# Designing a minibinder against a transposase

The target is a transposase, or possibly one domain of it: MLPDLTSAKIFIVCGRTDLRKGIDGLAALIQSEYDLDVFDHSLFLFCGTRSDRFKALYWDGDGFLLLYERFENGHLQWPHNQTEVKRLRYQQLERLLSGLAIEERRTLRPAKPGIIH

The starting binder has 81 residues: DKRLREARAIFLFFALVLARNGRIPSFRFEYYSPDGNRALRMILREIRAALKERRKGASPKARRALDHLIEQIEEDLRRLQ

Co-folded model of the target and the binder:
Amino acid sequence: MLPDLTSAKIFIVCGRTDLRKGIDGLAALIQSEYDLDVFDHSLFLFCGTRSDRFKALYWDGDGFLLLYERFENGHLQWPHNQTEVKRLRYQQLERLLSGLAIEERRTLRPAKPGIIH
Amino acid sequence: DKRLREARAIFLFFALVLARNGRIPSFRFEYYSPDGNRALRMILREIRAALKERRKGASPKARRALDHLIEQIEEDLRRLQ
Repeated sequence: MLPDLTSAKIFIVCGRTDLRKGIDGLAALIQSEYDLDVFDHSLFLFCGTRSDRFKALYWDGDGFLLLYERFENGHLQWPHNQTEVKRLRYQQLERLLSGLAIEERRTLRPAKPGIIH
Repeated sequence: DKRLREARAIFLFFALVLARNGRIPSFRFEYYSPDGNRALRMILREIRAALKERRKGASPKARRALDHLIEQIEEDLRRLQ
């Protein structure tokens, strides 16, 4: 059973980020480049210049938590679209961490099987 | 205390999803807070306890990954005294 993350806002920074940045550098990037509030119970996700690693930055109301993970094997399917920061639902975060894309690529779903193209 | 609860939930979410998918989480993390290492020790102890409980129902693959993470946390706690 996974913990409940519904009270946290989850943001993904699309594209690649220089992960040599620490807490101060990443917080500054969020505020200066995306004009977002880093202190608003938000989790921000960044992919490295290599897609085998990510950082996650979270303000807990008193301090910053910075998580860093580098996979020995495998890569993340990180979004590269024109939107530079996207809000995620926790299910999308679960997909990302499972090695999948955050969005389902299908444009249609079977709701009426005889009509689906 | 409420703040630590959410930070713990985030950590556990990442750990459990990665372990379930056959990845071995080896988180590095930094915590900047007025309470410094005291707060870090508290959250690590709570995470360790939660991981030990969650591993009981885990698949063999996920259990191995969680045990690796637990060992890393125990090492971190030893360094923090």

The binder's first helix lies against a hydrophobic target surface that includes Leu43, Phe54, Leu93 and Leu97. A loop then leads into a binder strand, which pairs with the target strand running through Phe64, Leu66 and Tyr68.

Nothing here is tested in an assay; all structures and effects on binding are a model's predictions. Each trial alters the template, meaning the best design so far, and substituted residues always belong to the binder.

## The helix face and the strand

Problem 1. Phe13, in the first helix, touches target Leu2, Pro3, Leu5, Tyr90, Leu93, Glu94 and Leu97. Strand residue Ser26 hydrogen-bonds to target Glu69. What follows from alanine in place of Phe13 and threonine in place of Ser26?

Solution. Predicted binding is much weaker, and the model finds no reliable placement for the binder. Removing a ring with so many neighbors is the likely cause, though this trial cannot separate the substitutions.

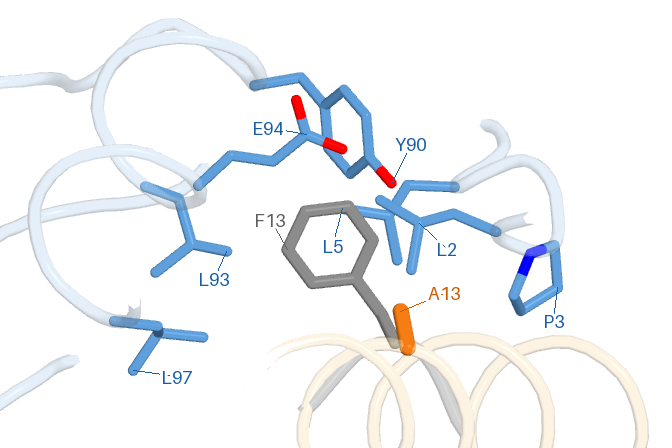
Alanine in place of Phe13 near target Leu2, Tyr90 and Leu97, with the old side chain gray, the new one orange and target residues blue. Throughout, dashed lines are the polar contacts of just the one model drawn; the discussion ignores those that don't recur across predictions.

Problem 2. Strand residue Tyr31 hydrogen-bonds to target Asp60 and rests on Gly63, Phe64 and Leu65. How does leucine in place of Tyr31 fare?

Solution. It is computed to be unfavorable. Leucine keeps the other neighbors but loses Asp60, suggesting that tyrosine's reach and hydroxyl matter. Binder Phe27 also loses its backbone bond to target Glu69.

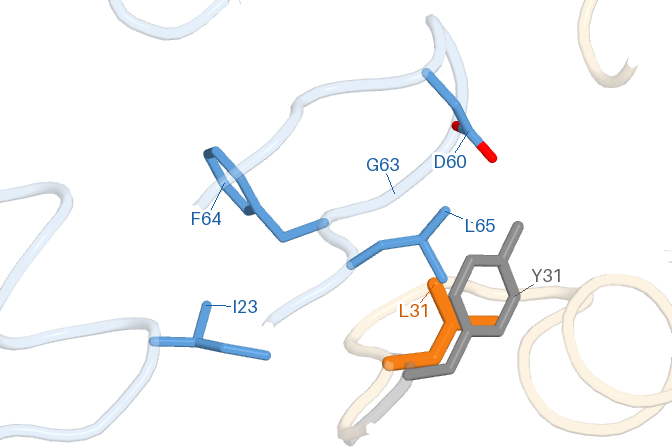
Leucine in place of Tyr31 near target Asp60, Phe64 and Leu65.

Problem 3. Helix residue Val17 sits against target Leu2, Glu94 and Leu97, while Phe27 meets target Glu69. What about tryptophan in place of Val17 with tyrosine in place of Phe27?

Solution. The pair is predicted to be very damaging. Trp17 loses Leu2, Tyr27 only grazes the target, and binder Phe13 and Phe14 shed contacts. Tryptophan may be too bulky to let the helix settle, but either substitution could contribute.

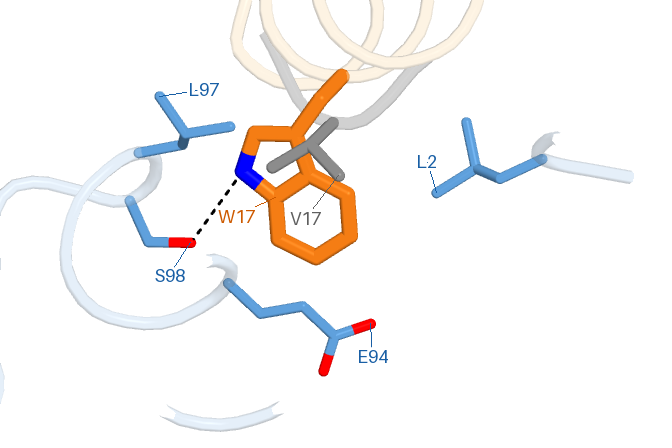
Tryptophan in place of Val17 near target Leu2, Glu94 and Leu97.

Problem 4. Helix residue Leu12 touches target Pro3, and Pro25, at the strand's start, brushes target Glu69. What happens with tyrosine in place of Leu12 and arginine in place of Pro25?

Solution. This variant is far less likely to bind, by the model, and has no dependable bound structure. Both side chains grow, so crowding is possible, but there are no contacts to confirm it.

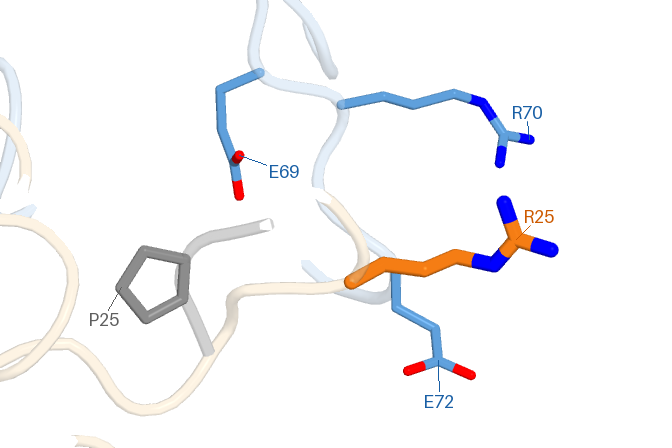
Arginine in place of Pro25, overlaid on the template's pose near target Glu69, Arg70 and Glu72.

Problem 5. Arg3 lies against target Asp60 and Asp62, and Arg54, in the second helix, hydrogen-bonds to the backbone of target Met1. How do lysine in place of Arg3 and threonine in place of Arg54 affect the design?

Solution. Predicted binding is weaker. Lys3 retains only Asp62, and Thr54 has no lasting target contact. Arginine's length and broad charged tip may help at either position.

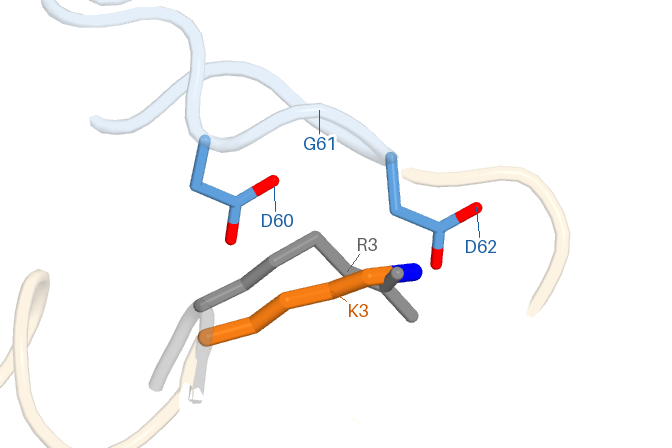
Lysine in place of Arg3 near target Asp60 and Asp62.

Problem 6. Helix residue Ile10 touches target Leu43 and Tyr58; loop residue Arg23 touches target Phe71. What comes of tryptophan in place of Ile10 and threonine in place of Arg23?

Solution. The combination is computed to be unfavorable. Trp10 additionally reaches target Leu5, Ala8, Ile10 and Leu93, and Thr23 keeps Phe71. However, binder Phe14 loses target Leu93 and Val17 loses target Glu94. The large ring may gain its contacts by displacing the helix, though the loop substitution could also be responsible.

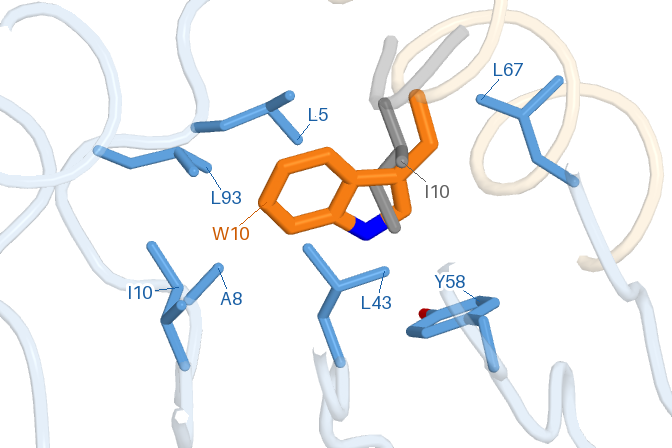
Tryptophan in place of Ile10 near target Leu5, Leu43, Tyr58 and Leu93.

## Around the loop and along the strand

Problem 7. The template is still the starting design, with Pro25 only brushing target Glu69. What does serine in place of Pro25 do?

Solution. Predicted binding is stronger, and this becomes the template. Ser25 hydrogen-bonds to Glu69 and touches target Phe71. The preceding binder loop, Gly22 to Ile24, gains contacts with target Glu72, Asn73 and Gly74, while binder Ser26 and Phe27 give up backbone bonds to Glu69. A small polar residue without proline's ring probably lets this segment reseat.

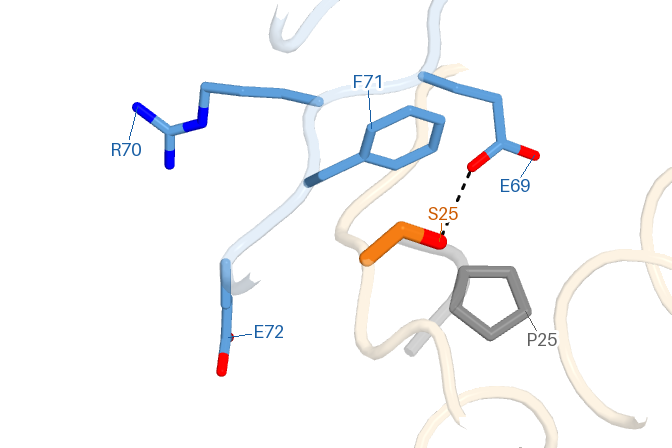
Serine in place of Pro25 near target Glu69 and Phe71, with the earlier binder overlaid on the variant's pose.

Problem 8. Ile10 touches target Leu43 and Tyr58, and Glu30 pairs through its backbone with target Leu66. What about methionine in place of Ile10 and aspartate in place of Glu30?

Solution. Both together are predicted to be tolerated, without gain, so the template stands. These contacts persist, probably because flexible methionine fits the same space and backbone pairing does not need glutamate's length.

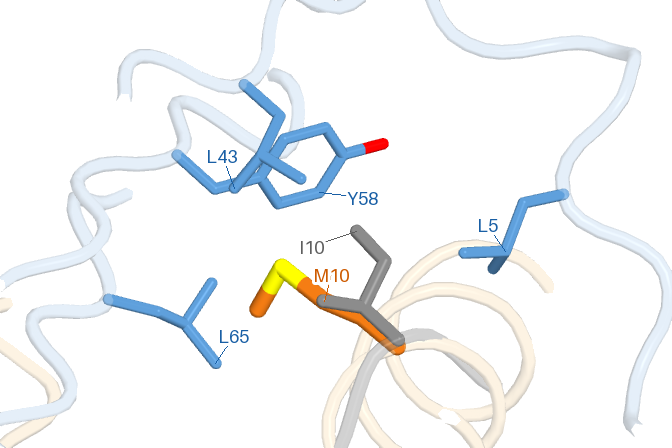
Methionine in place of Ile10 near target Leu43 and Tyr58.

Problem 9. Helix residue Ala7 skims target Tyr58 and Leu65, and Phe27 now rests on target Leu67. What results from isoleucine in place of Ala7 and lysine in place of Phe27?

Solution. Predicted binding is about unchanged, and neither is kept. Ile7 fits against target Tyr58, Asp60 and Leu65, and Lys27 forms a salt bridge with target Glu69. Binder residues 11 and 27 both leave Leu67, so gains and losses may cancel.

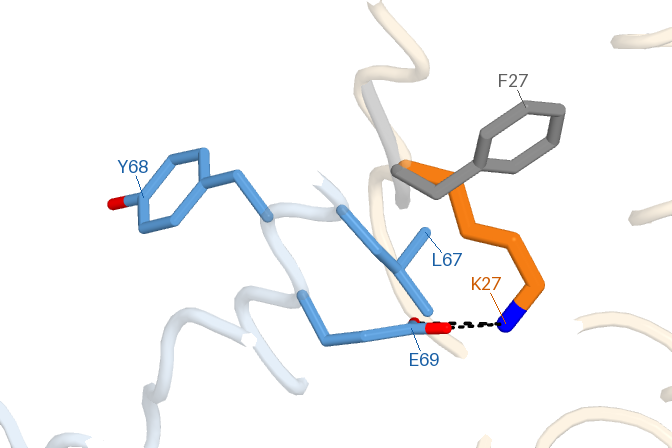
Lysine in place of Phe27 near target Leu67 and Glu69.

Problem 10. Asn21, ending the first helix, hydrogen-bonds to target Ser98, while Glu30 pairs with target Leu66. How do serine in place of Asn21 and tryptophan in place of Glu30 fare?

Solution. The design is less likely to bind, by the model. Trp30 keeps the pairing and lies on target Leu66 and Tyr68, but Ser21 hardly reaches Ser98, and the binder loop loses contacts with target Asn73 and Gly74. Asn21 may help position that loop, although its effect is not isolated.

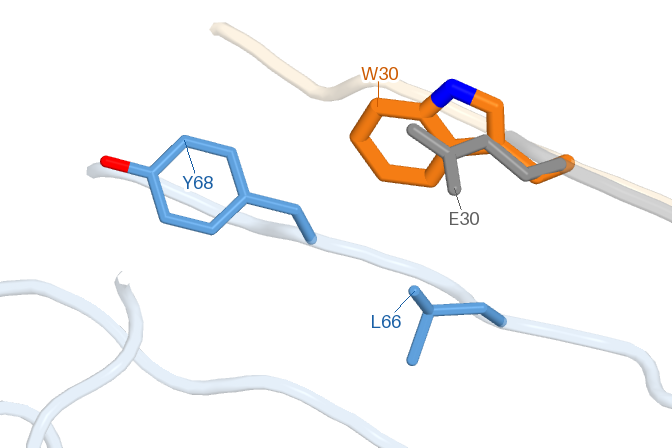
Tryptophan in place of Glu30 near target Leu66 and Tyr68.

Problem 11. Tyr32, ending the strand, touches target Ile23 and pairs with the backbone of target Phe64. Binder Leu69, in the third helix, makes no consistent target contact. What about arginine in place of Tyr32 and tyrosine in place of Leu69?

Solution. The pair is predicted to be advantageous, and both enter the template. Arg32 keeps the old contacts and adds a salt bridge to target Asp24, while binder Tyr69 hydrogen-bonds to target Glu69. Binder Arg23 also gains a bond to the backbone of target His75. Each new side chain suits an acidic partner, so either or both may explain the gain.

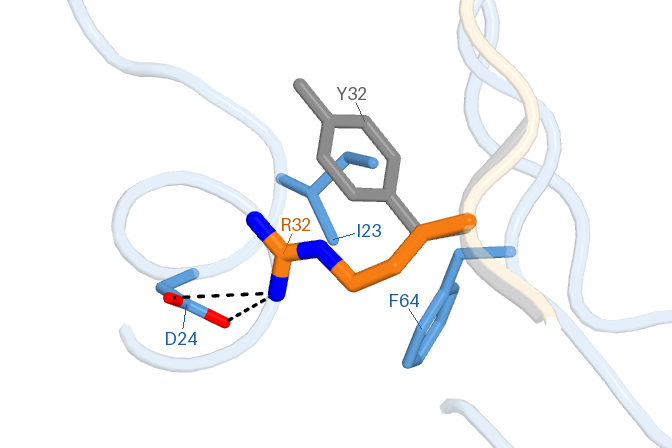
Arginine in place of Tyr32 near target Ile23, Asp24 and Phe64.

Problem 12. Loop residue Gly22 hydrogen-bonds through its backbone to target Asn73. What is the effect of asparagine in place of Gly22?

Solution. It is computed to be unfavorable. The bond survives, and small packing shifts elsewhere offer no clear explanation. The turn may prefer glycine's backbone freedom.

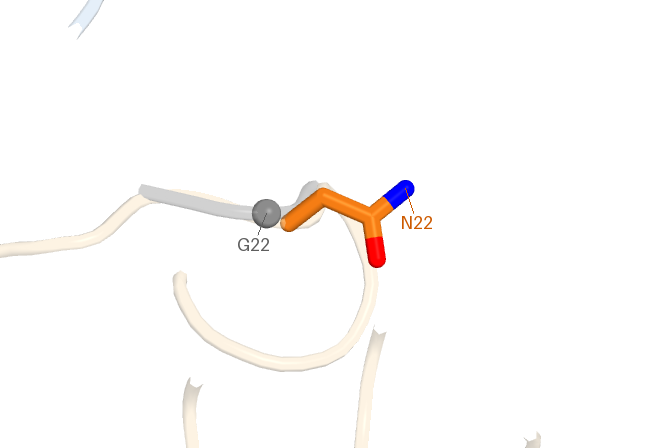
Asparagine in place of Gly22, with no target residue near enough to draw.

## The first helix and the strand's flanks

Problem 13. Helix residue Glu6 hydrogen-bonds to target Tyr58. What happens with arginine in place of Glu6?

Solution. Predicted binding is essentially the same, and the template stays. Arg6 merely grazes target Ser7, His41 and Tyr58, suggesting that the original bond contributes little.

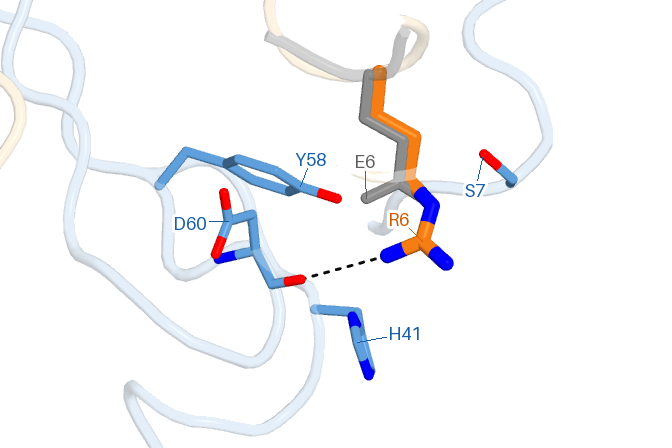
Arginine in place of Glu6 near target Ser7, His41 and Tyr58.

Problem 14. Val17 touches target Leu2, Glu94 and Leu97. Arg23 lies on target Phe71 and Gly74 and bonds to the backbone of Asn73 and His75. What follows from aspartate in place of Val17 and glutamate in place of Arg23?

Solution. Predicted binding is far weaker. Asp17 scarcely meets Leu97, Glu23 disengages, and binder Arg20 loses its salt bridge to target Glu94. Both plausibly hurt: aspartate brings negative charge beside leucines and a glutamate, and Glu23 cannot donate arginine's side-chain hydrogen bonds.

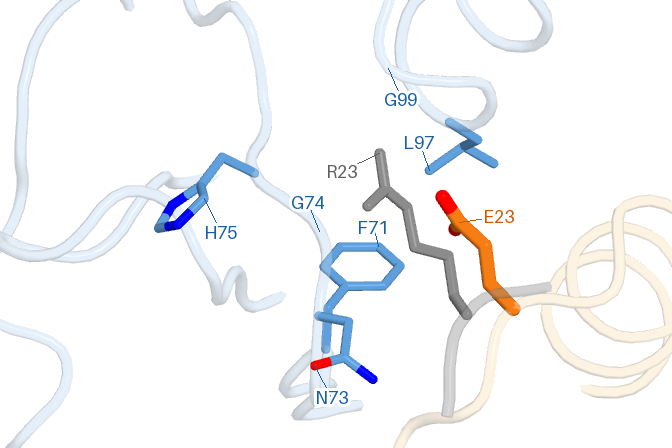
Glutamate in place of Arg23 near target Phe71, Asn73, Gly74 and His75.

Problem 15. Val17 has those same neighbors, and Ser26 now pairs with the backbone of target Arg70. What about isoleucine in place of Val17 and threonine in place of Ser26?

Solution. The pair is predicted to be tolerated but no better, and is not kept. Both retain their contacts, and binder Leu18 reaches target Phe54. Isoleucine probably fits because it resembles valine. Tolerance of Thr26 points toward Phe13 as the cause in the first trial, although the template has since changed.

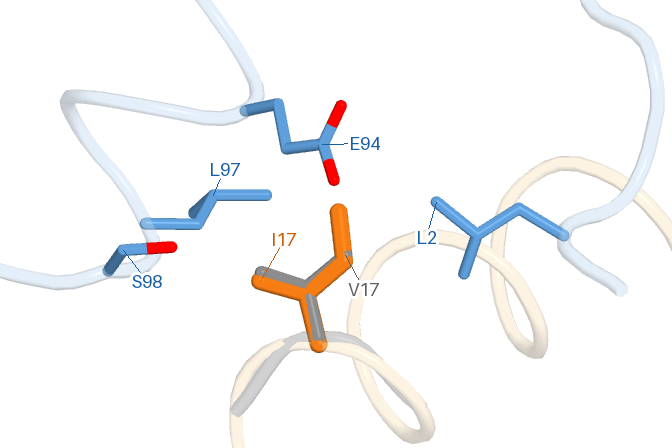
Isoleucine in place of Val17 near target Leu2, Glu94 and Leu97.

Problem 16. Ser26 pairs with target Arg70, while Arg28 pairs with and rests on target Tyr68. How do threonine in place of Ser26 and glutamate in place of Arg28 fare?

Solution. The variant is about as likely to bind as the template, by the model, and does not replace it. The contacts survive the charge reversal, suggesting that these positions work mainly through their backbones.

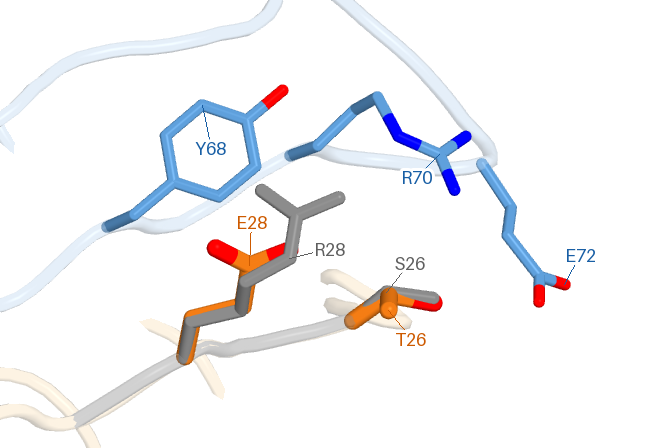
Glutamate in place of Arg28 and threonine in place of Ser26 near target Tyr68 and Arg70.

Problem 17. Ser33, just past the strand, brushes target Asp62 and Gly63. What does glycine in place of Ser33 do?

Solution. It is computed to be neutral and is not adopted. Gly33 makes the same faint contact, so the serine side chain probably adds little, though binder Tyr31 packs less closely on target Asp60.

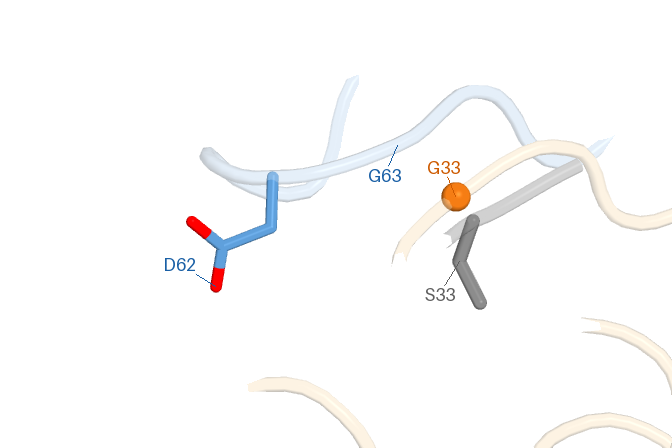
Glycine in place of Ser33 near target Asp62 and Gly63.

Problem 18. Loop residue Ile24 touches target Glu72 and Asn73 and bonds to both through its backbone. What comes of methionine in place of Ile24?

Solution. It is predicted to be damaging. Met24 keeps Glu72, but binder residues 22 to 24 lose their bonds to Asn73, and Arg23 leaves target Gly74. Isoleucine's branched shape may brace the loop better than flexible methionine.

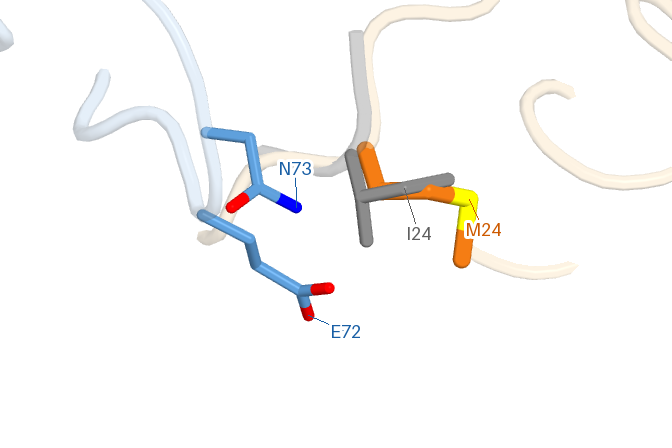
Methionine in place of Ile24 near target Glu72 and Asn73.

## What the target wants

The best design is that of trial 11, carrying Ser25, Arg32 and Tyr69. Its predicted binding is much stronger than the starting design's, with a confidently modelled interface: DKRLREARAIFLFFALVLARNGRISSFRFEYRSPDGNRALRMILREIRAALKERRKGASPKARRALDHYIEQIEEDLRRLQ

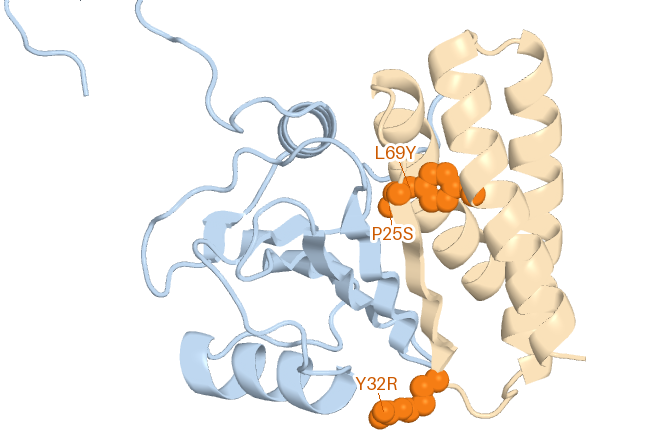
The final complex, target pale blue and binder pale orange, with side chains that differ from the start as orange spheres.

The predictions favor a hydrophobic first helix against the target surface around Leu93 and Leu97. Binder Phe13 and Phe14 make the broadest contacts there, though Phe14 is never varied. Positions 10 and 17 suit moderate nonpolar side chains: isoleucine or methionine at 10, valine or isoleucine at 17.

Along the strand, they favor intact backbone pairing, with some side-chain freedom at binder positions 26, 28 and 30. The acidic target residues nearby suit hydrogen-bond donors and positive charges: binder Ser25 and Tyr69 for Glu69, Tyr31 for Asp60, Arg32 for Asp24, and Arg3 for Asp62. Keeping binder Asn21, Gly22, Arg23 and Ile24 appears to hold the loop against target residues 71 to 75.

The predictions argue against leucine at 31, asparagine at 22 and methionine at 24. With less certainty, since these come in pairs, they also discourage shrinking Phe13, tryptophan at 10 or 17, and acidic residues at 17 or 23.